# Shaping a helical minibinder against a bacterial DUF4258 protein

A tyrosine on one of the target's helices offers a binder both a broad aromatic ring and a hydroxyl group. It belongs to a bacterial DUF4258 domain-containing protein, at a site where polar and charged helical residues adjoin strands bearing valines, an isoleucine and arginines.

Target sequence: MKPIRITKHAQEQFNYRGTTEEEIIETIQTSNWAPAELGRLEARKDFSFNSTWNKKFYKIKQVRPIFIEEESEIVVVTVYVYYV

Starting minibinder, 84 residues: NITADQLREMSFKGFDKIFIEALKLGLSTKAIEKFLNKPMDKSEKALSNVSDDSSQKDLKDALYEIEHELAMAIKEIKAKAAAQ

Backbone model:
Amino acid sequence: MKPIRITKHAQEQFNYRGTTEEEIIETIQTSNWAPAELGRLEARKDFSFNSTWNKKFYKIKQVRPIFIEEESEIVVVTVYVYYV
Amino acid sequence: NITADQLREMSFKGFDKIFIEALKLGLSTKAIEKFLNKPMDKSEKALSNVSDDSSQKDLKDALYEIEHELAMAIKEIKAKAAAQ
């Protein structure tokens, strides 16, 4: 697998959306890739959460990085996080 | 009334849309990051100066700063793409 580079734009979203670089890398490395809009790629992975987010309890956190495969690296451009 | 969370989401969505538009125009991820880092830093600085306890005037001042940085970033990306 090509090295993964995380853009400053994606990094700025980590704390706000409740994820980490480790979770993003694990998601890309261990999950199937699917097409996203505009030639981008995505992957999704569920993590056990069992905690409160925005005053509501959730059991599962799904991390969804959006990335581009370039010639020499994988570039993470943004990230979404969902609580279930 | 506007909230600090709304401003942060507007900034993230705004820069994500600019990133997408720049990709459509044929710019590489590294070129896009080079153009966006400074306006993103300025937007993040404006966001760091406000909170849920800030006055509506201070929140509106931050809104104007963020909108300015988004508008300047769009203009610069379009100018760069037109030059290639």

All structures here are computed, and every statement about binding is a prediction drawn from them, not a measurement. Each variant is made from the current lead, the best design so far, and compared with it. Target residues are always marked as such; all others are the binder's.

## D5→N

With D5→N, predicted binding comes out about equal to that of the starting design. This helix 1 residue only grazes target Y16, whether as an acid or an amide, so its charge seems to matter little. The starting design remains the current lead.

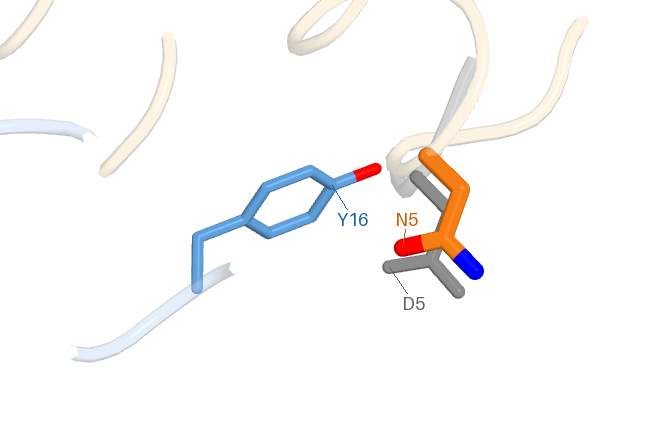
D5→N beside target Y16, with the old side chain in gray, the new one in orange and the target's residues in blue. In every panel, a dashed line is a polar contact in that particular model; the discussion ignores those that don't recur across predictions.

## E9→R

Applied to the current lead, E9→R is predicted to be roughly neutral for binding. On helix 1, arginine still lies against target Y16 but gives up glutamate's hydrogen bond to it and the salt bridge with target R17. Those polar links appear replaceable here. The swap is not kept.

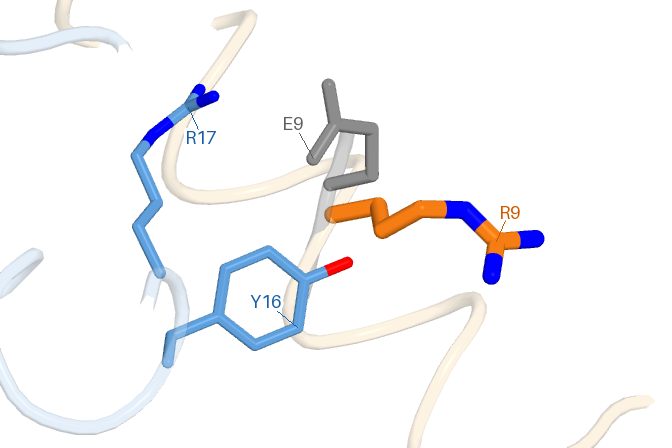
E9→R with target Y16 and R17.

## E33→Y

E33→Y leaves the binder's predicted hold on the target far looser. On helix 2, E33 forms a salt bridge with target R5 and rests against target T7. The tyrosine variant cannot be placed reliably, so its contacts are unknown, but lost charge pairing and added bulk are plausible causes. E33 stays.

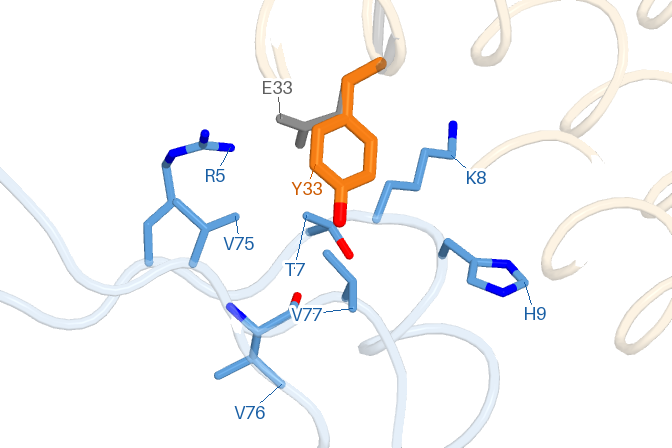
E33→Y laid onto the earlier design's pose, among target residues including R5, T7 and V75.

## R8→Q + E44→M

With R8→Q + E44→M, predicted binding improves. On helix 1, Q8 leans on target Y16 as arginine does. On helix 2, methionine brushes target E12 and replaces a negative charge close to that acid. T29 also gains a backbone hydrogen bond to target E70. Relief of repulsion is a reasonable explanation, although neither swap is tested alone. Both are carried forward.

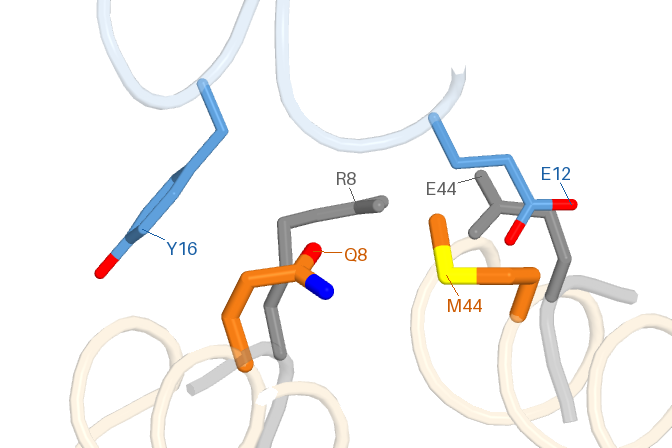
R8→Q + E44→M with target E12 and Y16.

## T29→L

The predicted consequence of T29→L is greatly weakened binding. On helix 2, T29 hydrogen-bonds to target R5 and E70 while nestling against target E70 and V75. Leucine keeps the packing but loses the hydrogen bonds, including the backbone one, which suggests that a small hydroxyl-bearing side chain suits this spot. K30 also loses touch with target R5. The swap is dropped.

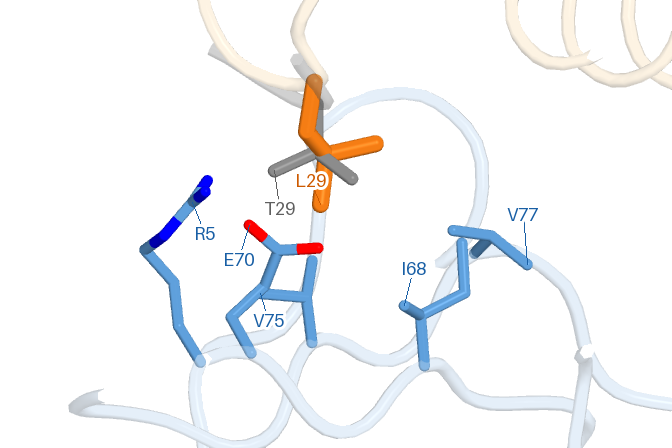
T29→L among target R5, I68, E70, V75 and V77.

## D5→T

With D5→T, modelled binding comes out weaker than for the current lead. Both residues merely skim target Y16, so the contacts do not explain the loss. Threonine's branching near the backbone, which aspartate and asparagine lack, may fit this part of helix 1 poorly. D5 stays.

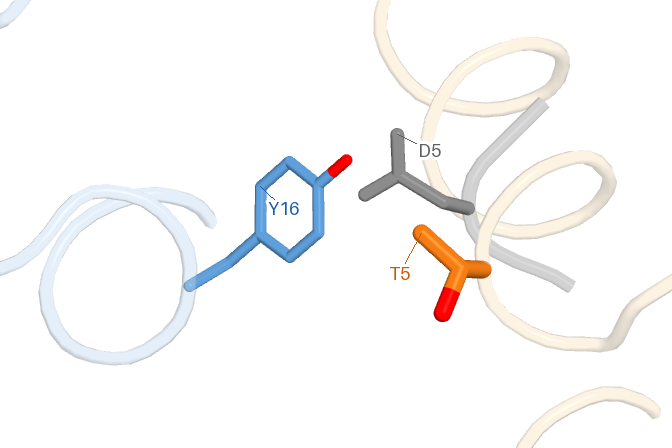
D5→T beside target Y16.

## D16→G + F19→G

Applied to the current lead, D16→G + F19→G strongly disfavors predicted binding. On helix 1, D16 lies against target T78, and F19 against target T7 and V77. Neither glycine keeps a lasting contact, and the binder sits differently on the target. Lost packing and a more flexible helix could both contribute, with each swap's share unknown. The pair is discarded.

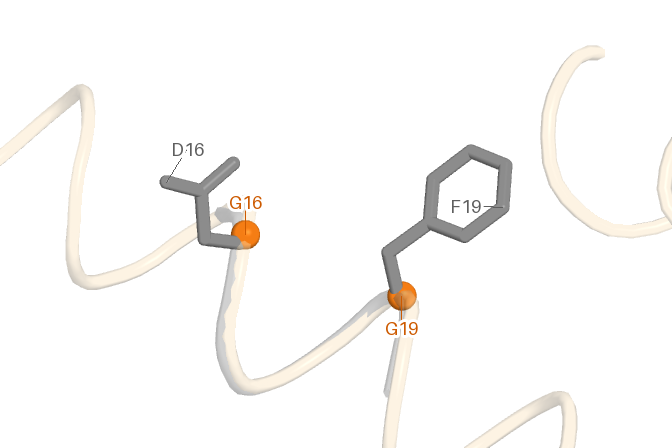
D16→G + F19→G, with the old binder laid onto the new pose and no target residue near enough to draw.

## T29→L + K30→R

T29→L + K30→R leaves the computed hold on the target looser. L29 meets target I68, E70 and V75 but again lacks threonine's hydrogen bonds. Next to it on helix 2, arginine trades lysine's packing against target R5 for a salt bridge with target E73, while placing positive charge near target R5. The loss is smaller than with T29→L alone, so the bridge may partly compensate. Neither swap is kept.

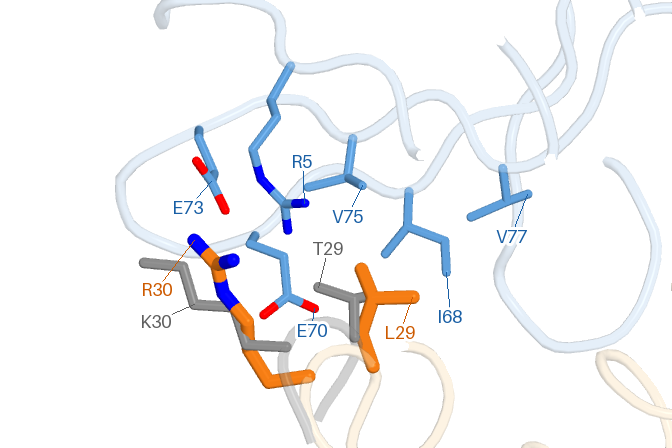
T29→L + K30→R among target residues including R5, E70, E73 and V75.

## M40→E

As for M40→E, predicted binding is essentially unaffected. Glutamate preserves this helix 2 position's contact with target H9 and adds a hydrogen bond to it. The cost of drawing a charged group out of water may cancel that gain. The current lead keeps M40.

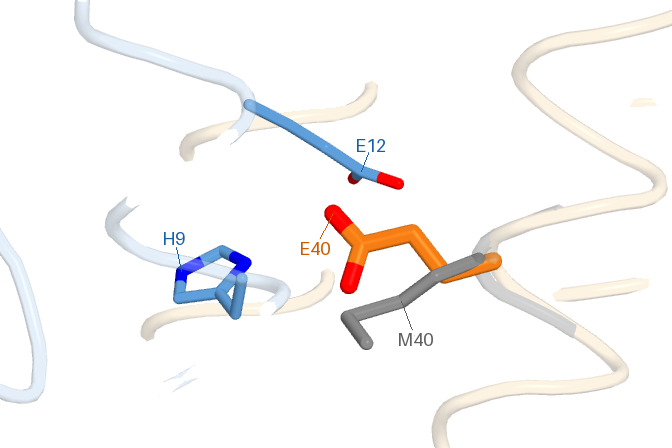
M40→E with target H9 and E12.

## F15→Y + I20→P

The expected consequence of F15→Y + I20→P is much weaker binding. Position 15 only brushes target H9 with either ring. Proline retains isoleucine's contact with target L38 but loses that with target R40. Lacking a backbone amide hydrogen, proline may also distort helix 1, where both swaps sit, though their effects cannot be separated. Both are dropped.

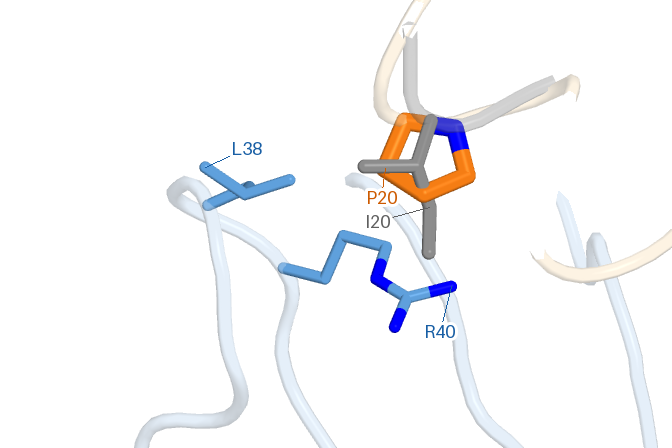
I20→P with target L38 and R40.

## D41→T

With D41→T, predicted binding comes out far weaker. On helix 2, D41 forms a salt bridge with target K8 while lying near the like charge of target E12. Threonine removes that repulsion and hydrogen-bonds to target K8, as N37 now does too. Neutral hydrogen bonds appear to be a poor substitute for this charge pair. D41 stays.

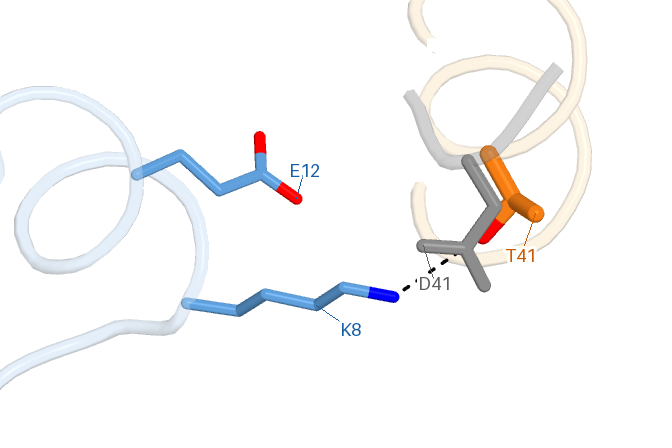
D41→T with target K8 and E12.

## F12→A

Applied to the current lead, F12→A heavily disfavors modelled binding. From helix 1, the phenyl ring spreads across target E12, Q13 and Y16. Alanine makes only glancing contact with target H9, Q13 and R17, and its methyl group is probably too small to cover this helical surface. F12 is retained.

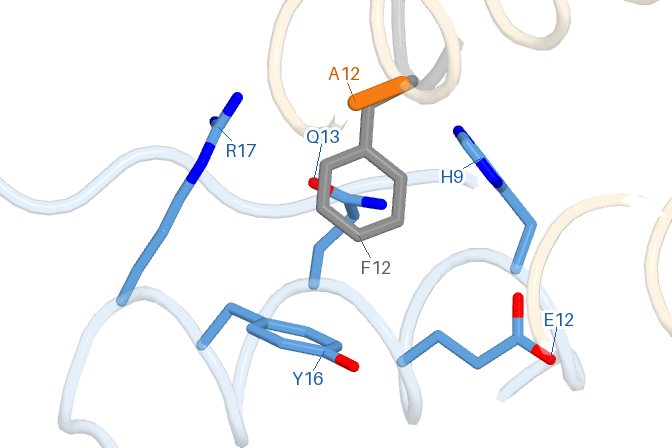
F12→A among target H9, E12, Q13, Y16 and R17.

## I20→E

I20→E leaves the predicted hold on the target tighter. Like isoleucine, glutamate rests against target L38 and R40, but it also forms a salt bridge with that arginine. Its methylene groups seem to preserve the packing while its tip supplies a complementary charge.

Elsewhere, D16 gains a hydrogen bond to target Q13 and M44 settles against target E12, while E9's hydrogen bond to target Y16 and T29's backbone bond to target E70 disappear. This variant becomes the current lead.

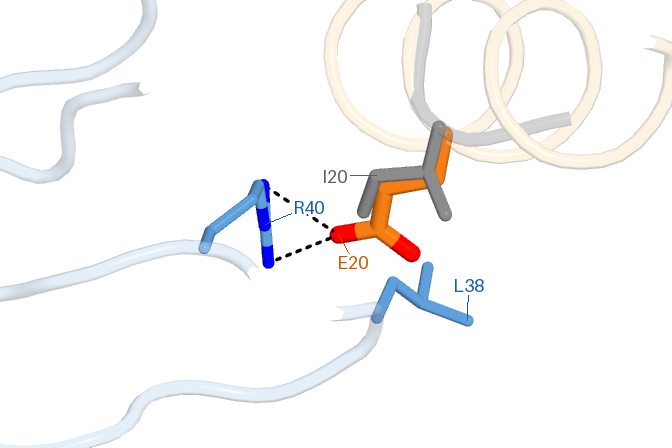
I20→E with target L38 and R40.

## K24→R + M40→G

In the case of K24→R + M40→G, predicted binding suffers. On helix 1, K24 lies along target L38, which arginine scarcely reaches. On helix 2, glycine gives up methionine's contact with target H9 and may loosen the helix. Either swap could be responsible, and neither is kept.

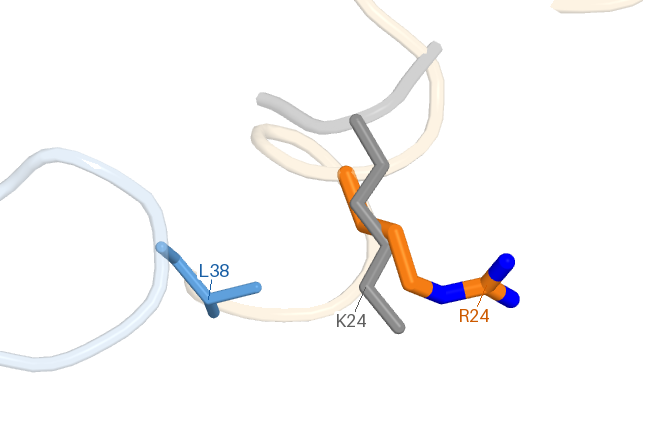
K24→R beside target L38.

## L36→V

The computed consequence of L36→V is strengthened binding. Neither side chain at this helix 2 position makes sustained contact with the target, but T29 regains its backbone hydrogen bond to target E70. The effect is presumably indirect, perhaps a small adjustment in how helix 2 sits. V36 joins the current lead.

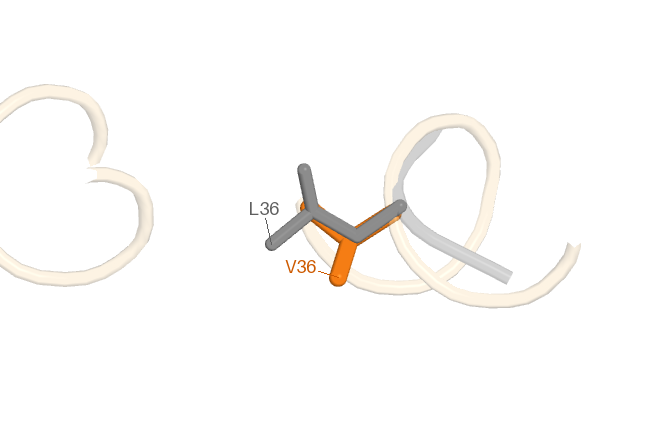
L36→V, with no target residue near enough to draw.

## E9→D

With E9→D, predicted binding comes out far weaker than for the current lead. The shorter acid loses the salt bridge with target R17 and only grazes target Y16. Hydrogen bonds from D5 to target Y16 and from D16 to target Q13 also vanish. Since arginine is tolerated here in the starting design, reach may matter more than charge, though the backgrounds differ. E9 stays.

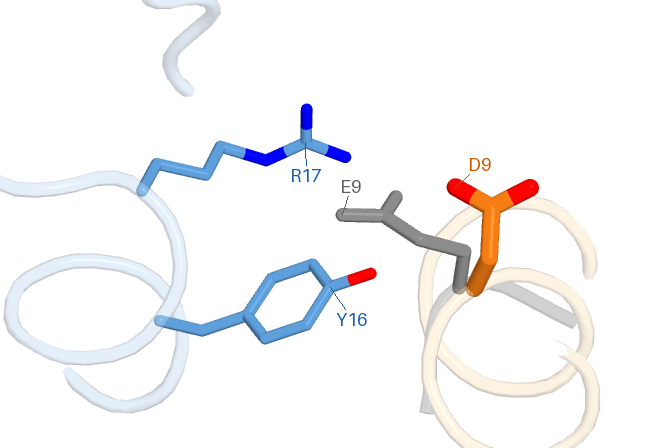
E9→D with target Y16 and R17.

## F35→I

Applied to the current lead, F35→I strongly disfavors predicted binding. Neither residue steadily engages the target from this helix 2 position, so direct contacts offer no explanation. M44 loses its packing against target E12, and target Y16 hydrogen-bonds to E9 instead of D5. The ring may support the binder's own fold, and it is retained.

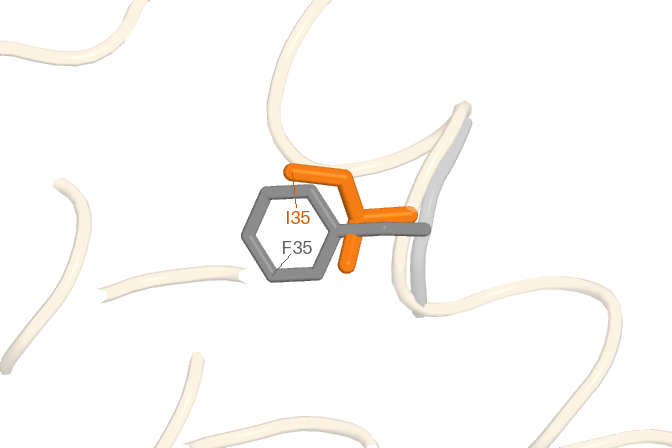
F35→I, with no target residue near enough to draw.

## K24→R + K60→R

K24→R + K60→R leaves the modelled hold far looser. R24 again makes only faint contact with target L38, while position 60, on helix 3, has no persistent target contact before or after. These modest changes do not account for so large a loss, and neither swap is isolated. Both are dropped.

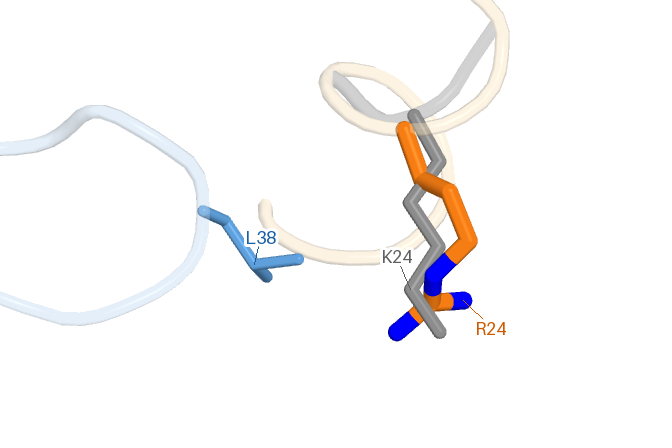
K24→R next to target L38.

## D5→S + F19→I

With D5→S + F19→I, predicted binding suffers greatly. In the current lead, D5 hydrogen-bonds to target Y16, and F19 spans target H9 and V77. Serine makes no lasting contact, isoleucine keeps only the one with target H9, and E9 loses its salt bridge with target R17. Shorter reach at either helix 1 position could explain the result. The pair is not kept.

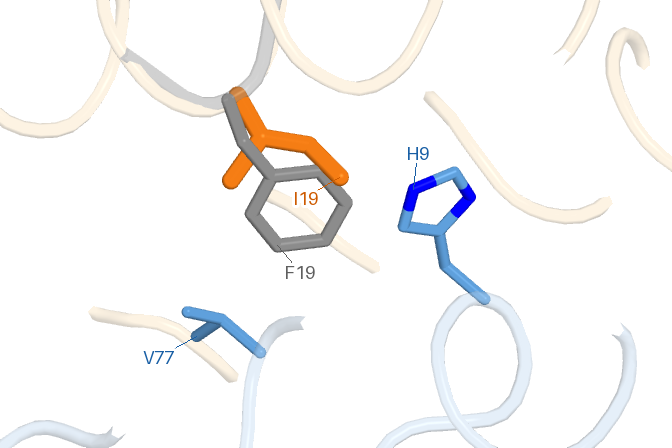
F19→I with target H9 and V77.

## R8→Q + I20→E + L36→V + E44→M

The best design overall carries these four swaps. It is predicted to bind far better than the starting design, and its interface is modelled with confidence.

Final sequence: NITADQLQEMSFKGFDKIFEEALKLGLSTKAIEKFVNKPMDKSMKALSNVSDDSSQKDLKDALYEIEHELAMAIKEIKAKAAAQ

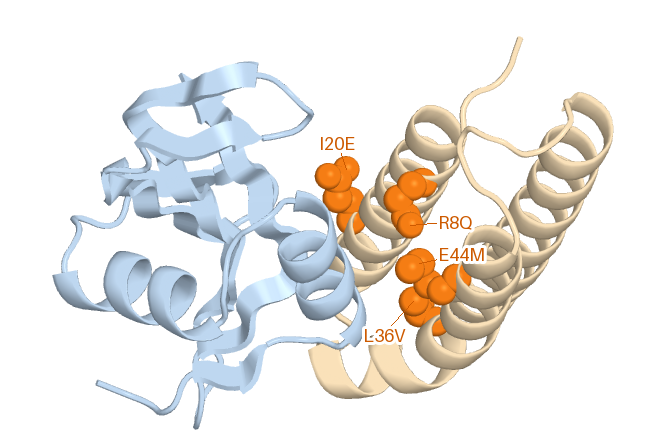
The whole final complex, with the target in pale blue, the binder in pale orange and the side chains that differ from the start as orange spheres.

## What this target wants from a binder

The predictions favor broad packing from helix 1, supported by well-placed polar groups. Position 12 calls for a large side chain such as phenylalanine across target E12, Q13 and Y16. Glutamate suits position 20, where it combines packing with a salt bridge to target R40, and position 9 seems to need length. D16 hydrogen-bonds to target H9, Q13 and T78 in the final model, and F19 reaches target H9 and V77. Both look worth keeping, as does K24 against target L38, though the evidence for all three comes from paired swaps.

On helix 2, the predictions favor threonine at 29 for hydrogen bonds to target R5 and E70, and acids at 33 and 41 to meet target R5 and K8. Position 40 accepts methionine or glutamate. Uncharged M44 beside target E12 is favored in combination with Q8. Positions without steady target contact also count, with phenylalanine preferred at 35 and valine at 36.

The changes to avoid, by the same predictions, are shrinking the interface rings, removing the acids at 33 and 41, trading T29's hydrogen bonds for hydrophobic bulk and, probably, putting glycine or proline into the binding helices.